# Designing an antibody Fv against a Polyporaceae cupredoxin

Target, a cupredoxin from Polyporaceae: MLGMRVAAAFSTLASAAVAIAQSNTIINVGEISGEPTFWFDPPHVKVTEVNSTVTFVFRKPGNHTVAQSSYAKPCEPLDGGFNSGFFFVDSSSGTGTWNLTITDVNTPIWFYCAQQISEVHCELGMVGVINPPATGDAFDQFVYRANAATTVVYPSTALTGIGAFATAAVGPQ

Starting Fv, with heavy (HC) and light (LC) chains each numbered sequentially: VH: QVQLQETGGGLVQPGASMKLSCKASGFSLSNVFIYWVRQRPGQGLEWVAWIYYYSNSMDYNDKVKGRATITRDTSSNTAYLQMSSLTSEDTAVYYCARIHRSKLYWGQGTTVTVSS VL: DIVLTQTPLTLPVSPGQRATISCRASQSLDEDGDNYLQWYQQKPGQPPKLLVYWADKLKSGVPARFSGSGSGTDFTLTIHPVEPEDFATYFCQQVFTPHLTFGGGTKLEIK

A model of the two together, with the target as the first chain:
């Protein structure tokens, strides 16, 4: 820390970047560019700092979940994975949010909507990823597998997953 | 019921362009991978192009990259394949297909013949 | 792209006999125990008809004389007993990636 004080020359070197580069990233659920549909917008995001958050926003009419999957099985729950539960939004409800804190930034976190009551959202490509692999088509492969899936599974609600955890949802009031 | 209907085939001269159409009914093109797959006479099948609207993703077989364009029109629920600089190696039956639950659903195909 | 190599190119068999067709992939098609390989039958002037999906799953309505097996890079379609309506071209196809690739085909012929 002496070098930090001397770094009015030196500790400007280290001070800003070390402790607090956490971020918050928004993913809108059930819309694309403000239009209701079966999608996450954006469907993939990068998060570089541990304890950064991804906030899922439910504001368009619909009924959706955020559930963790494996890459291999996009429409099936990852054992020990998270699931937000259903967020129902209609014309009388406000915006709901679900905050996911990222604890492993080095492993991709794959997720899907488990809704299948009127439409099978996962088979329609309603999937996403936090920190996709560096290969340029990994997300396209994931969507492709979701589109090809024959089984969609709704897991029990769980706040803790693999590489992330959530607090209780703030639903539409 | 899911149906795919290809049109736009026919006889074309080498160096010309073509535009094939694939009309879908019973589902929206927006939420599925749509493929163009071709079969040359007496040969196997090969993918030509695919499109997925919501991620704005598309790709092309290297044999057609640079001279092929896959597009769609949501209002008519129709996908298109445009190809330029046609050669005799592009002579084939062209199928439109979608994948659903690990199965490809095929149209009847449209035949393109490139001859001088 | 994943290359699929089928053998043989032509398979003469008599009705009532066993036909065995092989497909080898240039990389593993296995993910978590699921093998992303399909088998199709094609008759002249018709689009391909799915027989087997995920290496060994028989499509509903396909006769039990058809079966698929294999894993990883090596896959087999078996027809036993061969019936007169089975003389056609058979090909494998991978669904592991969106760059769908197909085997070159095996023509099943009488005798």
């Amino acid at each position: 820390m002496l070098g930090m004080r001397v770094a009015a020359a030196f500790s400007t070197l280290a001070s800003a970047a070390v402790a607090i580069a956490q971020s918050n990233t928004i993913i809108n659920v059930g819309e694309i560019s403000g239009e209701p549909t079966f999608w996450f917008d954006p469907p993939h995001v990068k998060v570089t700092e541990v304890n950064s958050t991804v906030t899922f926003v439910f504001r368009k009419p619909g009924n959706h979940t955020v559930a963790q999957s494996s890459y291999a099985k996009p429409c099936e729950p990852l054992d020990g994975g998270f699931n937000s539960g259903f967020f129902f939004v209609d014309s009388s409800s406000g915006t709901g949010t679900w905050n996911l804190t990222i604890t492993d930034v080095n492993t991709p976190i794959w997720f899907y909507c488990a809704q299948q009551i009127s439409e099978v959202h996962c088979e329609l490509g309603m999937v996403g990823v936090i920190n996709p692999p560096a290969t340029g088509d990994a997300f396209d492969q994931f969507v492709y597998r979701a589109n090809a899936a024959t089984t969609v599974v709704y897991p029990s609600t769980a706040l803790t997953g693999i590489g992330a955890f959530a607090t209780a949802a703030v639903g539409p009031q | 019921q899911v149906q795919l209907q290809e049109t736009g085939g026919g006889l074309v001269q080498p160096g010309a362009s073509m535009k094939l159409s694939c009309k879908a009914s019973g589902f929206s093109l927006s939420n599925v991978f749509i493929y163009w797959v071709r079969q040359r006479p007496g040969q196997g099948l090969e993918w030509v192009a695919w499109i997925y609207y919501y991620s704005n993703s598309m790709d092309y077989n290297d044999k057609v990259k640079g001279r092929a364009t896959i597009t769609r029109d949501t209002s008519s629920n129709t996908a298109y394949l445009q190809m330029s600089s046609l050669t005799s190696e592009d002579t084939a039956v062209y199928y439109c297909a979608r994948i659903h639950r690990s199965k490809l659903y095929w149209g009847q195909g449209t035949t393109v013949t490139v001859s001088s | 792209d994943i290359v699929l190599t089928q053998t043989p190119l032509t398979l003469p068999v008599s009705p009532g006999q066993r036909a065995t067709i092989s497909c080898r992939a240039s990389q593993s098609l296995d993910e978590d125990g699921d093998n992303y390989l399909q088998w199709y039958q094609q008759k002249p002037g018709q689009p391909p008809k799915l027989l087997v999906y995920w290496a060994d799953k028989l499509k509903s309505g396909v006769p039990a004389r058809f079966s698929g097996s294999g894993s990883g890079t090596d896959f087999t379609l078996t027809i036993h007993p061969v019936e007169p309506e089975d003389f056609a071209t058979y090909f494998c196809q991978q669904v592991f990636t969106p760059h769908l690739t197909f085997g070159g085909g095996t023509k099943l012929e009488i005798k």

All structures and binding effects here are computed, so however plausible, they remain unmeasured predictions.

## The CDR3 loops and their neighbours

Problem: Evaluate HC R101S with LC E31I: is the predicted binding better, worse or equivalent?

Solution: Worse, so the starting design remains the baseline. In CDR-H3, serine keeps a hydrogen bond to target E123 but loses arginine's salt bridge. In CDR-L1, isoleucine cannot pair with target R145. Either lost charge pair could be responsible.

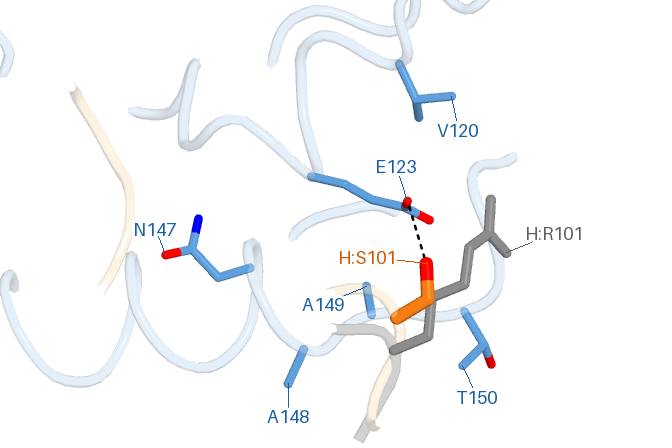
HC R101S near target E123 and T150, with the old side chain gray, the new one orange and target residues blue. These views use one predicted model apiece and draw its polar contacts as dashes; some don't hold up in repeat predictions, and the text doesn't count them.

Problem: What is the predicted verdict on HC I99F with HC R101Y?

Solution: Neutral, and the baseline stays. Phenylalanine covers target Y144 and A148 as isoleucine does. Tyrosine gives up the salt bridge but still rests against target E123, and new hydrogen bonds to the target backbone may compensate.

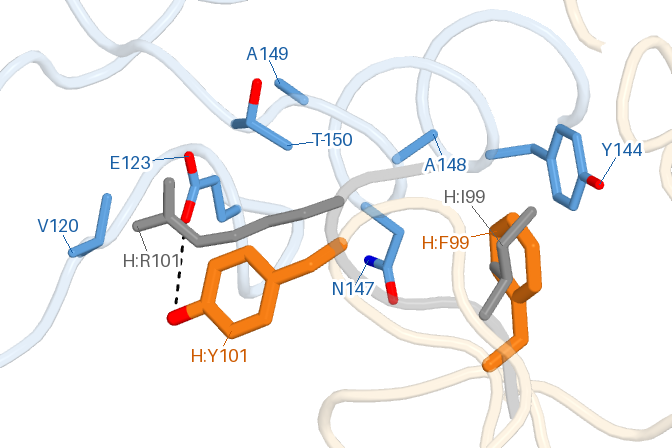
HC I99F and R101Y near target E123, Y144 and A148.

Problem: Is the design with LC V95E and LC T97S worth pursuing for binding?

Solution: Not for binding, which is predicted to stay about the same; neither replacement is kept. In CDR-L3, glutamate trades valine's backbone hydrogen bond to target Y144 for side-chain bonding and packing. Position 97 contributes little as either residue.

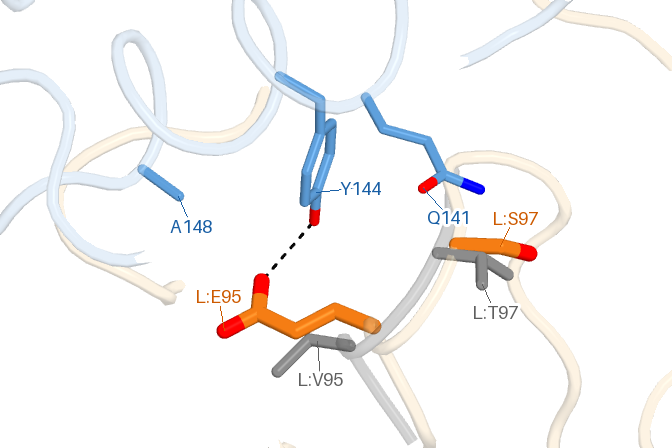
LC V95E and T97S near target Q141 and Y144.

Problem: Does HC I99L give better predicted affinity than the baseline?

Solution: Yes, and this design becomes the baseline. Leucine stays against target Y144 but leaves A148, while HC R101 loses target T150. These contacts do not explain the gain, though leucine's different branching may fit better.

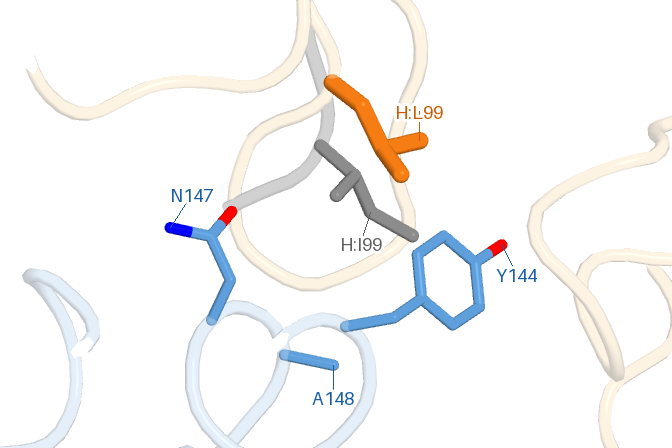
HC I99L near target Y144, N147 and A148.

Problem: Evaluate LC F96H with LC L100W: better, worse or equivalent in the model?

Solution: Worse, so both are dropped. Tryptophan adds a hydrogen bond to target Y144, which leucine only grazes. However, position 96 loses its backbone bond to target R145, and LC Y36 also leaves that arginine, possibly outweighing the addition.

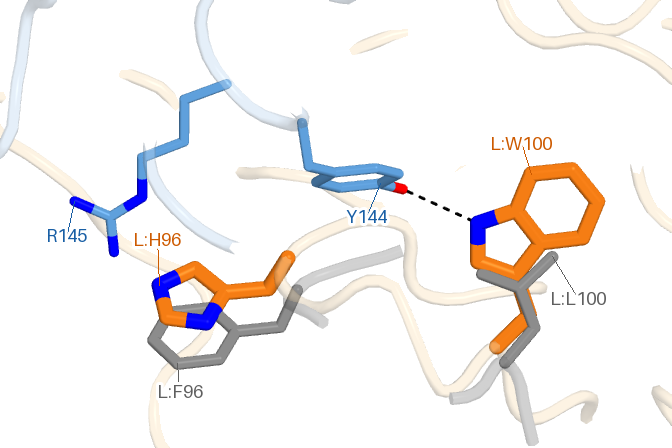
LC F96H and L100W near target Y144 and R145.

## Around target Y144 and W39

Problem: What verdict do the predictions give HC Y35F with HC Y54G?

Solution: Detrimental; the baseline stands. Phenylalanine lies against target Y144, which tyrosine hardly reaches. In CDR-H2, glycine gives up a hydrogen bond to target T37 and nearly all packing on I32, T37 and W39, the likelier cost.

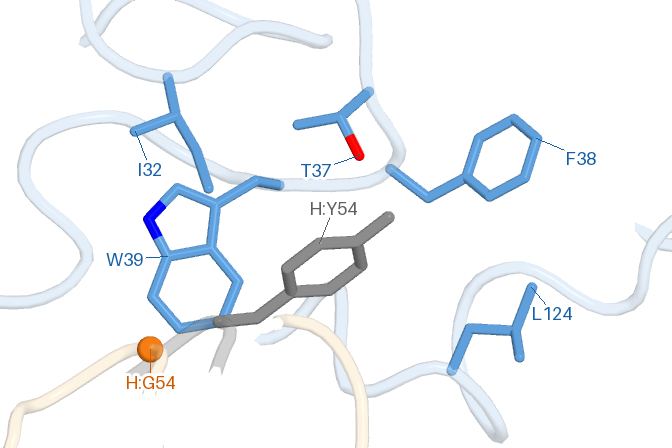
HC Y54G near target I32, T37 and W39.

Problem: Is the design with HC Y35V and HC L99K worth pursuing for binding?

Solution: No, it is predicted to bind far worse and is discarded. No reliable binding arrangement emerges, so contacts cannot explain it. Burying lysine's charge beside target Y144 could be costly, as could a cavity left by valine.

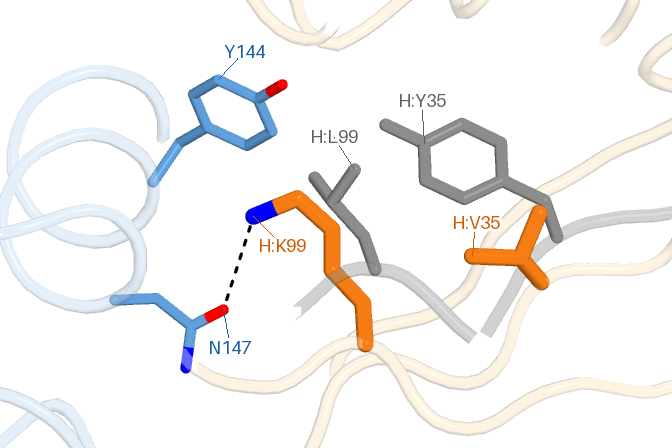
HC Y35V and L99K near target Y144 and N147.

Problem: Does HC F33M improve on the baseline's predicted affinity?

Solution: No, affinity is poorer, and phenylalanine stays. Its ring in CDR-H1 spans target V143, Y144 and N147, whereas methionine reaches only Y144. A broad, rigid side chain seems to suit this surface.

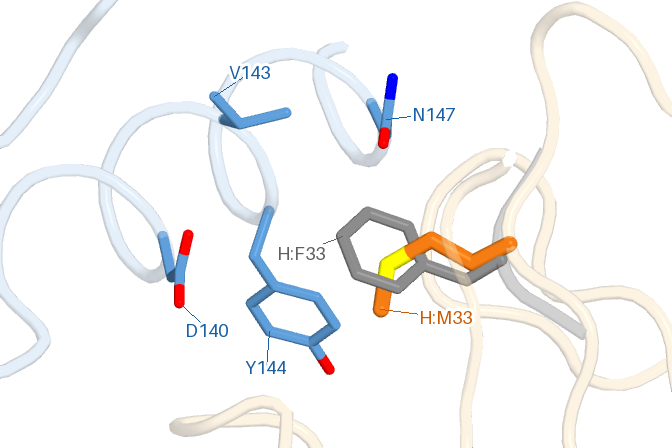
HC F33M near target V143, Y144 and N147.

Problem: Evaluate HC Y54Q with LC D32G: is the computed binding better, worse or equivalent?

Solution: Better, and both join the baseline. Glutamine preserves packing on target I32 and W39 and the hydrogen bond to T37, so a ring seems unnecessary. Glycine largely gives up aspartate's contact with target K73. HC D59 no longer sits near target D137, perhaps easing repulsion, but neither replacement can be credited alone.

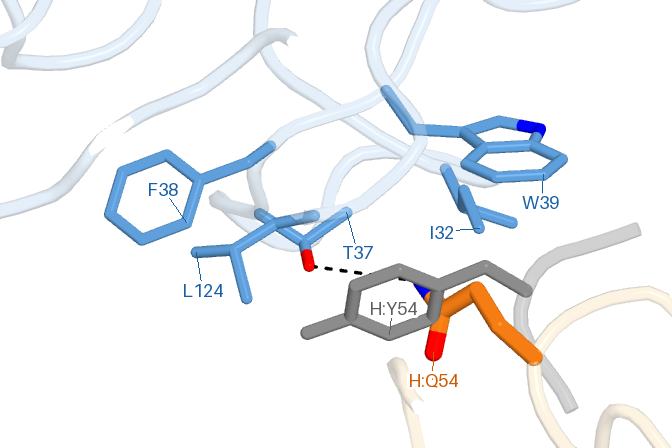
HC Y54Q near target I32, T37 and W39.

Problem: What is the modelled verdict on HC S55L with LC E31D?

Solution: Beneficial, and both are carried forward. Serine touches only target W39, while leucine also reaches F139 and V143, plausibly burying more nonpolar surface. The shorter aspartate keeps the salt bridge to target R145 and now packs against it. HC H100 and R101 gain bonds to the target backbone, although HC Q54 loses its bond to target T37.

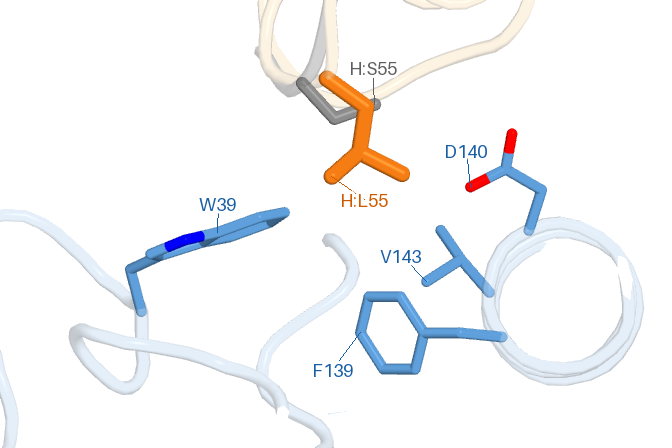
HC S55L near target W39, F139 and V143.

## The patch around target L124

Problem: Is the design with HC N31I and HC H100Y worth pursuing for binding?

Solution: No, predicted binding is worse, so the baseline holds. Isoleucine leaves target L124 and N147 for T37 and W39. Tyrosine leans on target E123 without histidine's hydrogen bond to its backbone. The added packing apparently cannot replace these polar anchors.

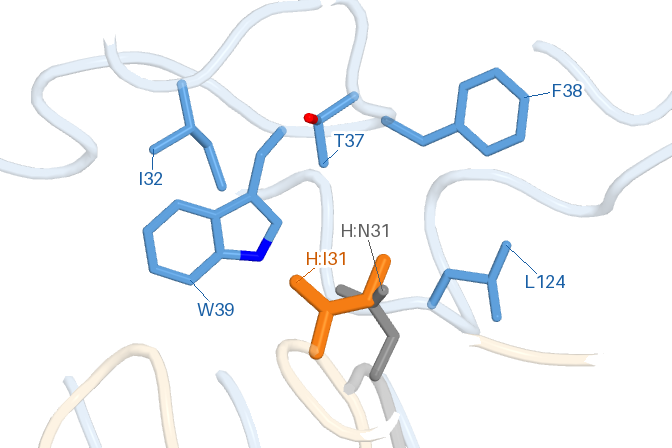
HC N31I near target T37, W39 and L124.

Problem: Does HC N31Y alone give better computed affinity than the baseline?

Solution: No, poorer, and asparagine stays. Tyrosine still touches target L124 but hydrogen-bonds to T37 instead of the L124 backbone. HC H100 and R101 also lose bonds to the target backbone. The small amide probably offers a geometry that larger residues cannot match.

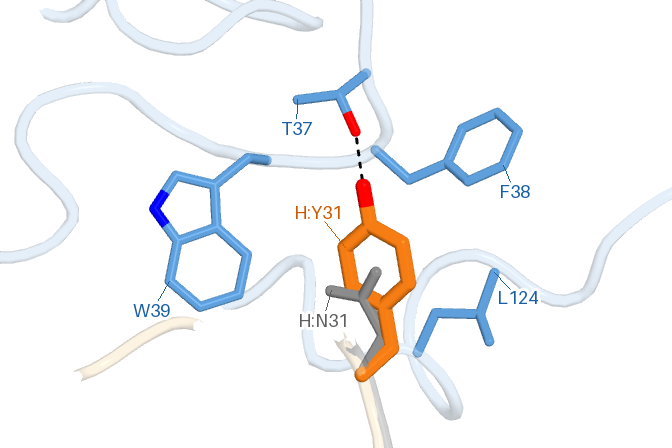
HC N31Y near target T37, W39 and L124.

Problem: Evaluate HC N31Y with HC K103N: better, worse or equivalent in prediction?

Solution: Worse, leaving the baseline unchanged. Tyrosine again forfeits the bond to target L124. Position 103 in CDR-H3 makes no lasting target contact as lysine or asparagine, so HC N31Y is the likely cause.

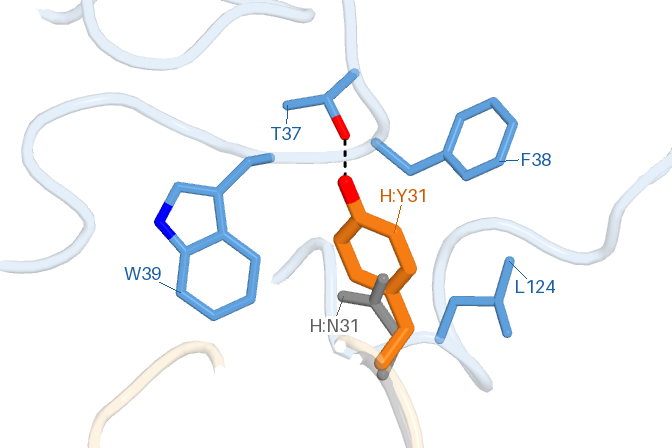
HC N31Y beside target T37, F38 and L124.

Problem: What is the predicted verdict on HC Y52R?

Solution: Strongly detrimental, so tyrosine stays. Its ring lies against target W39 and V143 while its hydroxyl bonds to the L124 backbone. Arginine scarcely meets this patch, and HC N31 loses its bond to target L124 too. A flexible, charged side chain seems ill suited here.

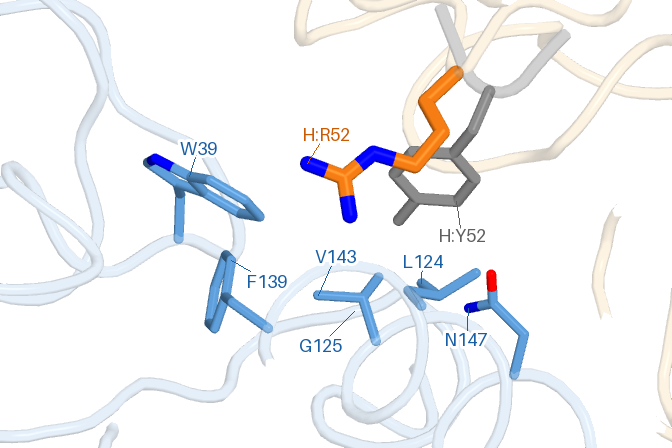
HC Y52R near target W39, L124 and V143.

Problem: Is the design with HC N31Y and HC Y52F worth pursuing for binding?

Solution: No, it is modelled to bind worse and is set aside. Phenylalanine keeps the packing on target W39 and V143, but neither position now bonds to the L124 backbone. Since HC N31Y is unfavorable alone, the cost of removing the hydroxyl remains uncertain.

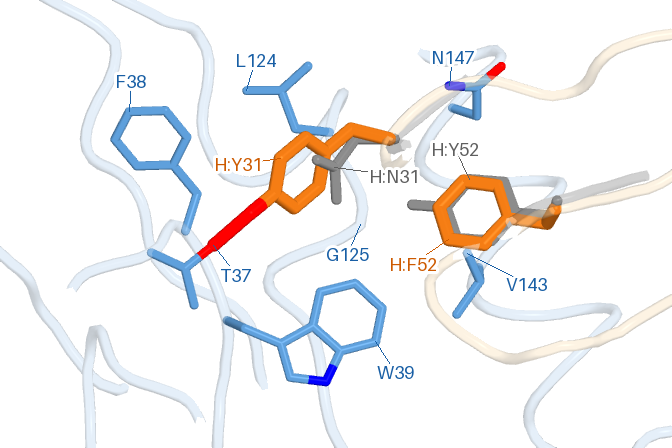
HC N31Y and Y52F near target W39, L124 and V143.

## Around target R145 and F139

Problem: Does HC H100S with LC P98F give better predicted affinity than the baseline?

Solution: No, poorer, and neither is kept. Phenylalanine extends proline's contact with target Y144 to D137, D140 and Q141. However, serine loses the bond to the target E123 backbone, and LC Y36 and F96 let go of target R145. Those losses may outweigh extra contact with a largely polar surface.

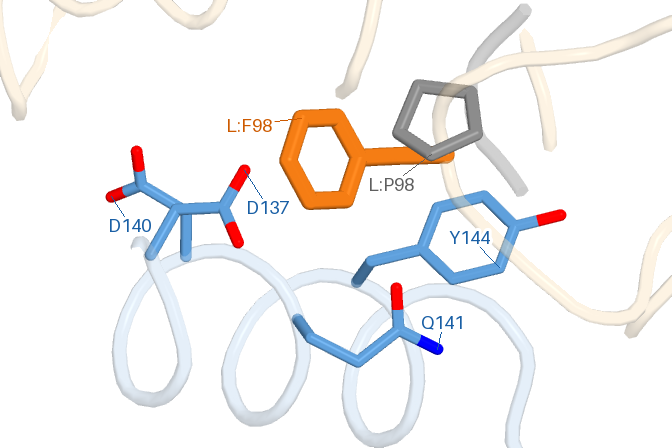
LC P98F near target D137, D140, Q141 and Y144.

Problem: Evaluate HC L55I with LC Y36K: is the expected binding better, worse or equivalent?

Solution: Worse, so the baseline remains. Isoleucine, branched nearer the backbone, retains target W39 but misses F139 and V143. In CDR-L1, lysine loses tyrosine's packing on target R145, whose like charge may repel it. Either replacement could matter.

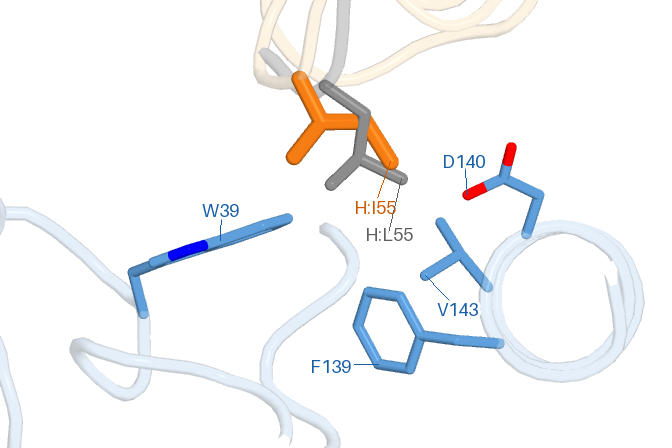
HC L55I near target W39, F139 and V143.

## What this target wants

The best design carries HC Y54Q, S55L and I99L with LC E31D and D32G. It is predicted to bind far better than the start, with a confidently modelled interface.

Final sequence: VH: QVQLQETGGGLVQPGASMKLSCKASGFSLSNVFIYWVRQRPGQGLEWVAWIYYQLNSMDYNDKVKGRATITRDTSSNTAYLQMSSLTSEDTAVYYCARLHRSKLYWGQGTTVTVSS VL: DIVLTQTPLTLPVSPGQRATISCRASQSLDDGGDNYLQWYQQKPGQPPKLLVYWADKLKSGVPARFSGSGSGTDFTLTIHPVEPEDFATYFCQQVFTPHLTFGGGTKLEIK

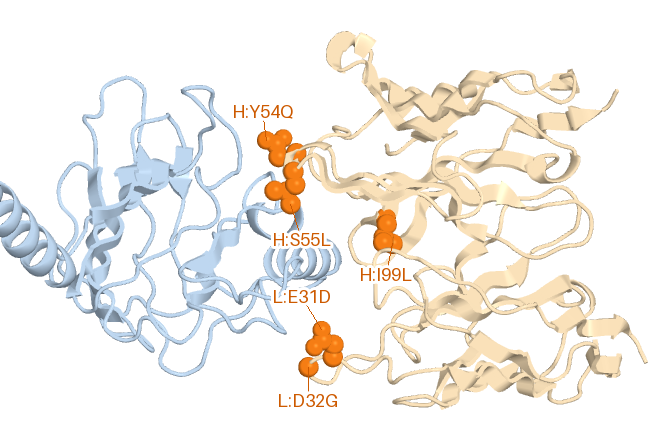
The final complex, with the target pale blue, the binder pale orange and side chains that differ from the start as orange spheres.

The predictions favor well-fitted hydrophobic side chains on the target's W39, F139, V143 and Y144: aromatic rings at HC 33 and 52, and leucines at HC 55 and 99. HC 54 accommodates glutamine beside target W39.

They also favor polar anchors around this core. HC N31 and Y52 bond to the target L124 backbone, and HC H100 to that of target E123. LC D31 and D34 pair with target R145 and K73, while LC Y36 and the CDR-L3 backbone help hold target R145 and Y144. HC R101 pairs with target E123, although a design with tyrosine there fares about as well.

The predictions argue against bulky replacements at HC 31, methionine at HC 33 and especially arginine at HC 52. Lysine at HC 99, glycine at HC 54 and changes that loosen the hold on target R145 are also suspect, though they appear only in paired replacements.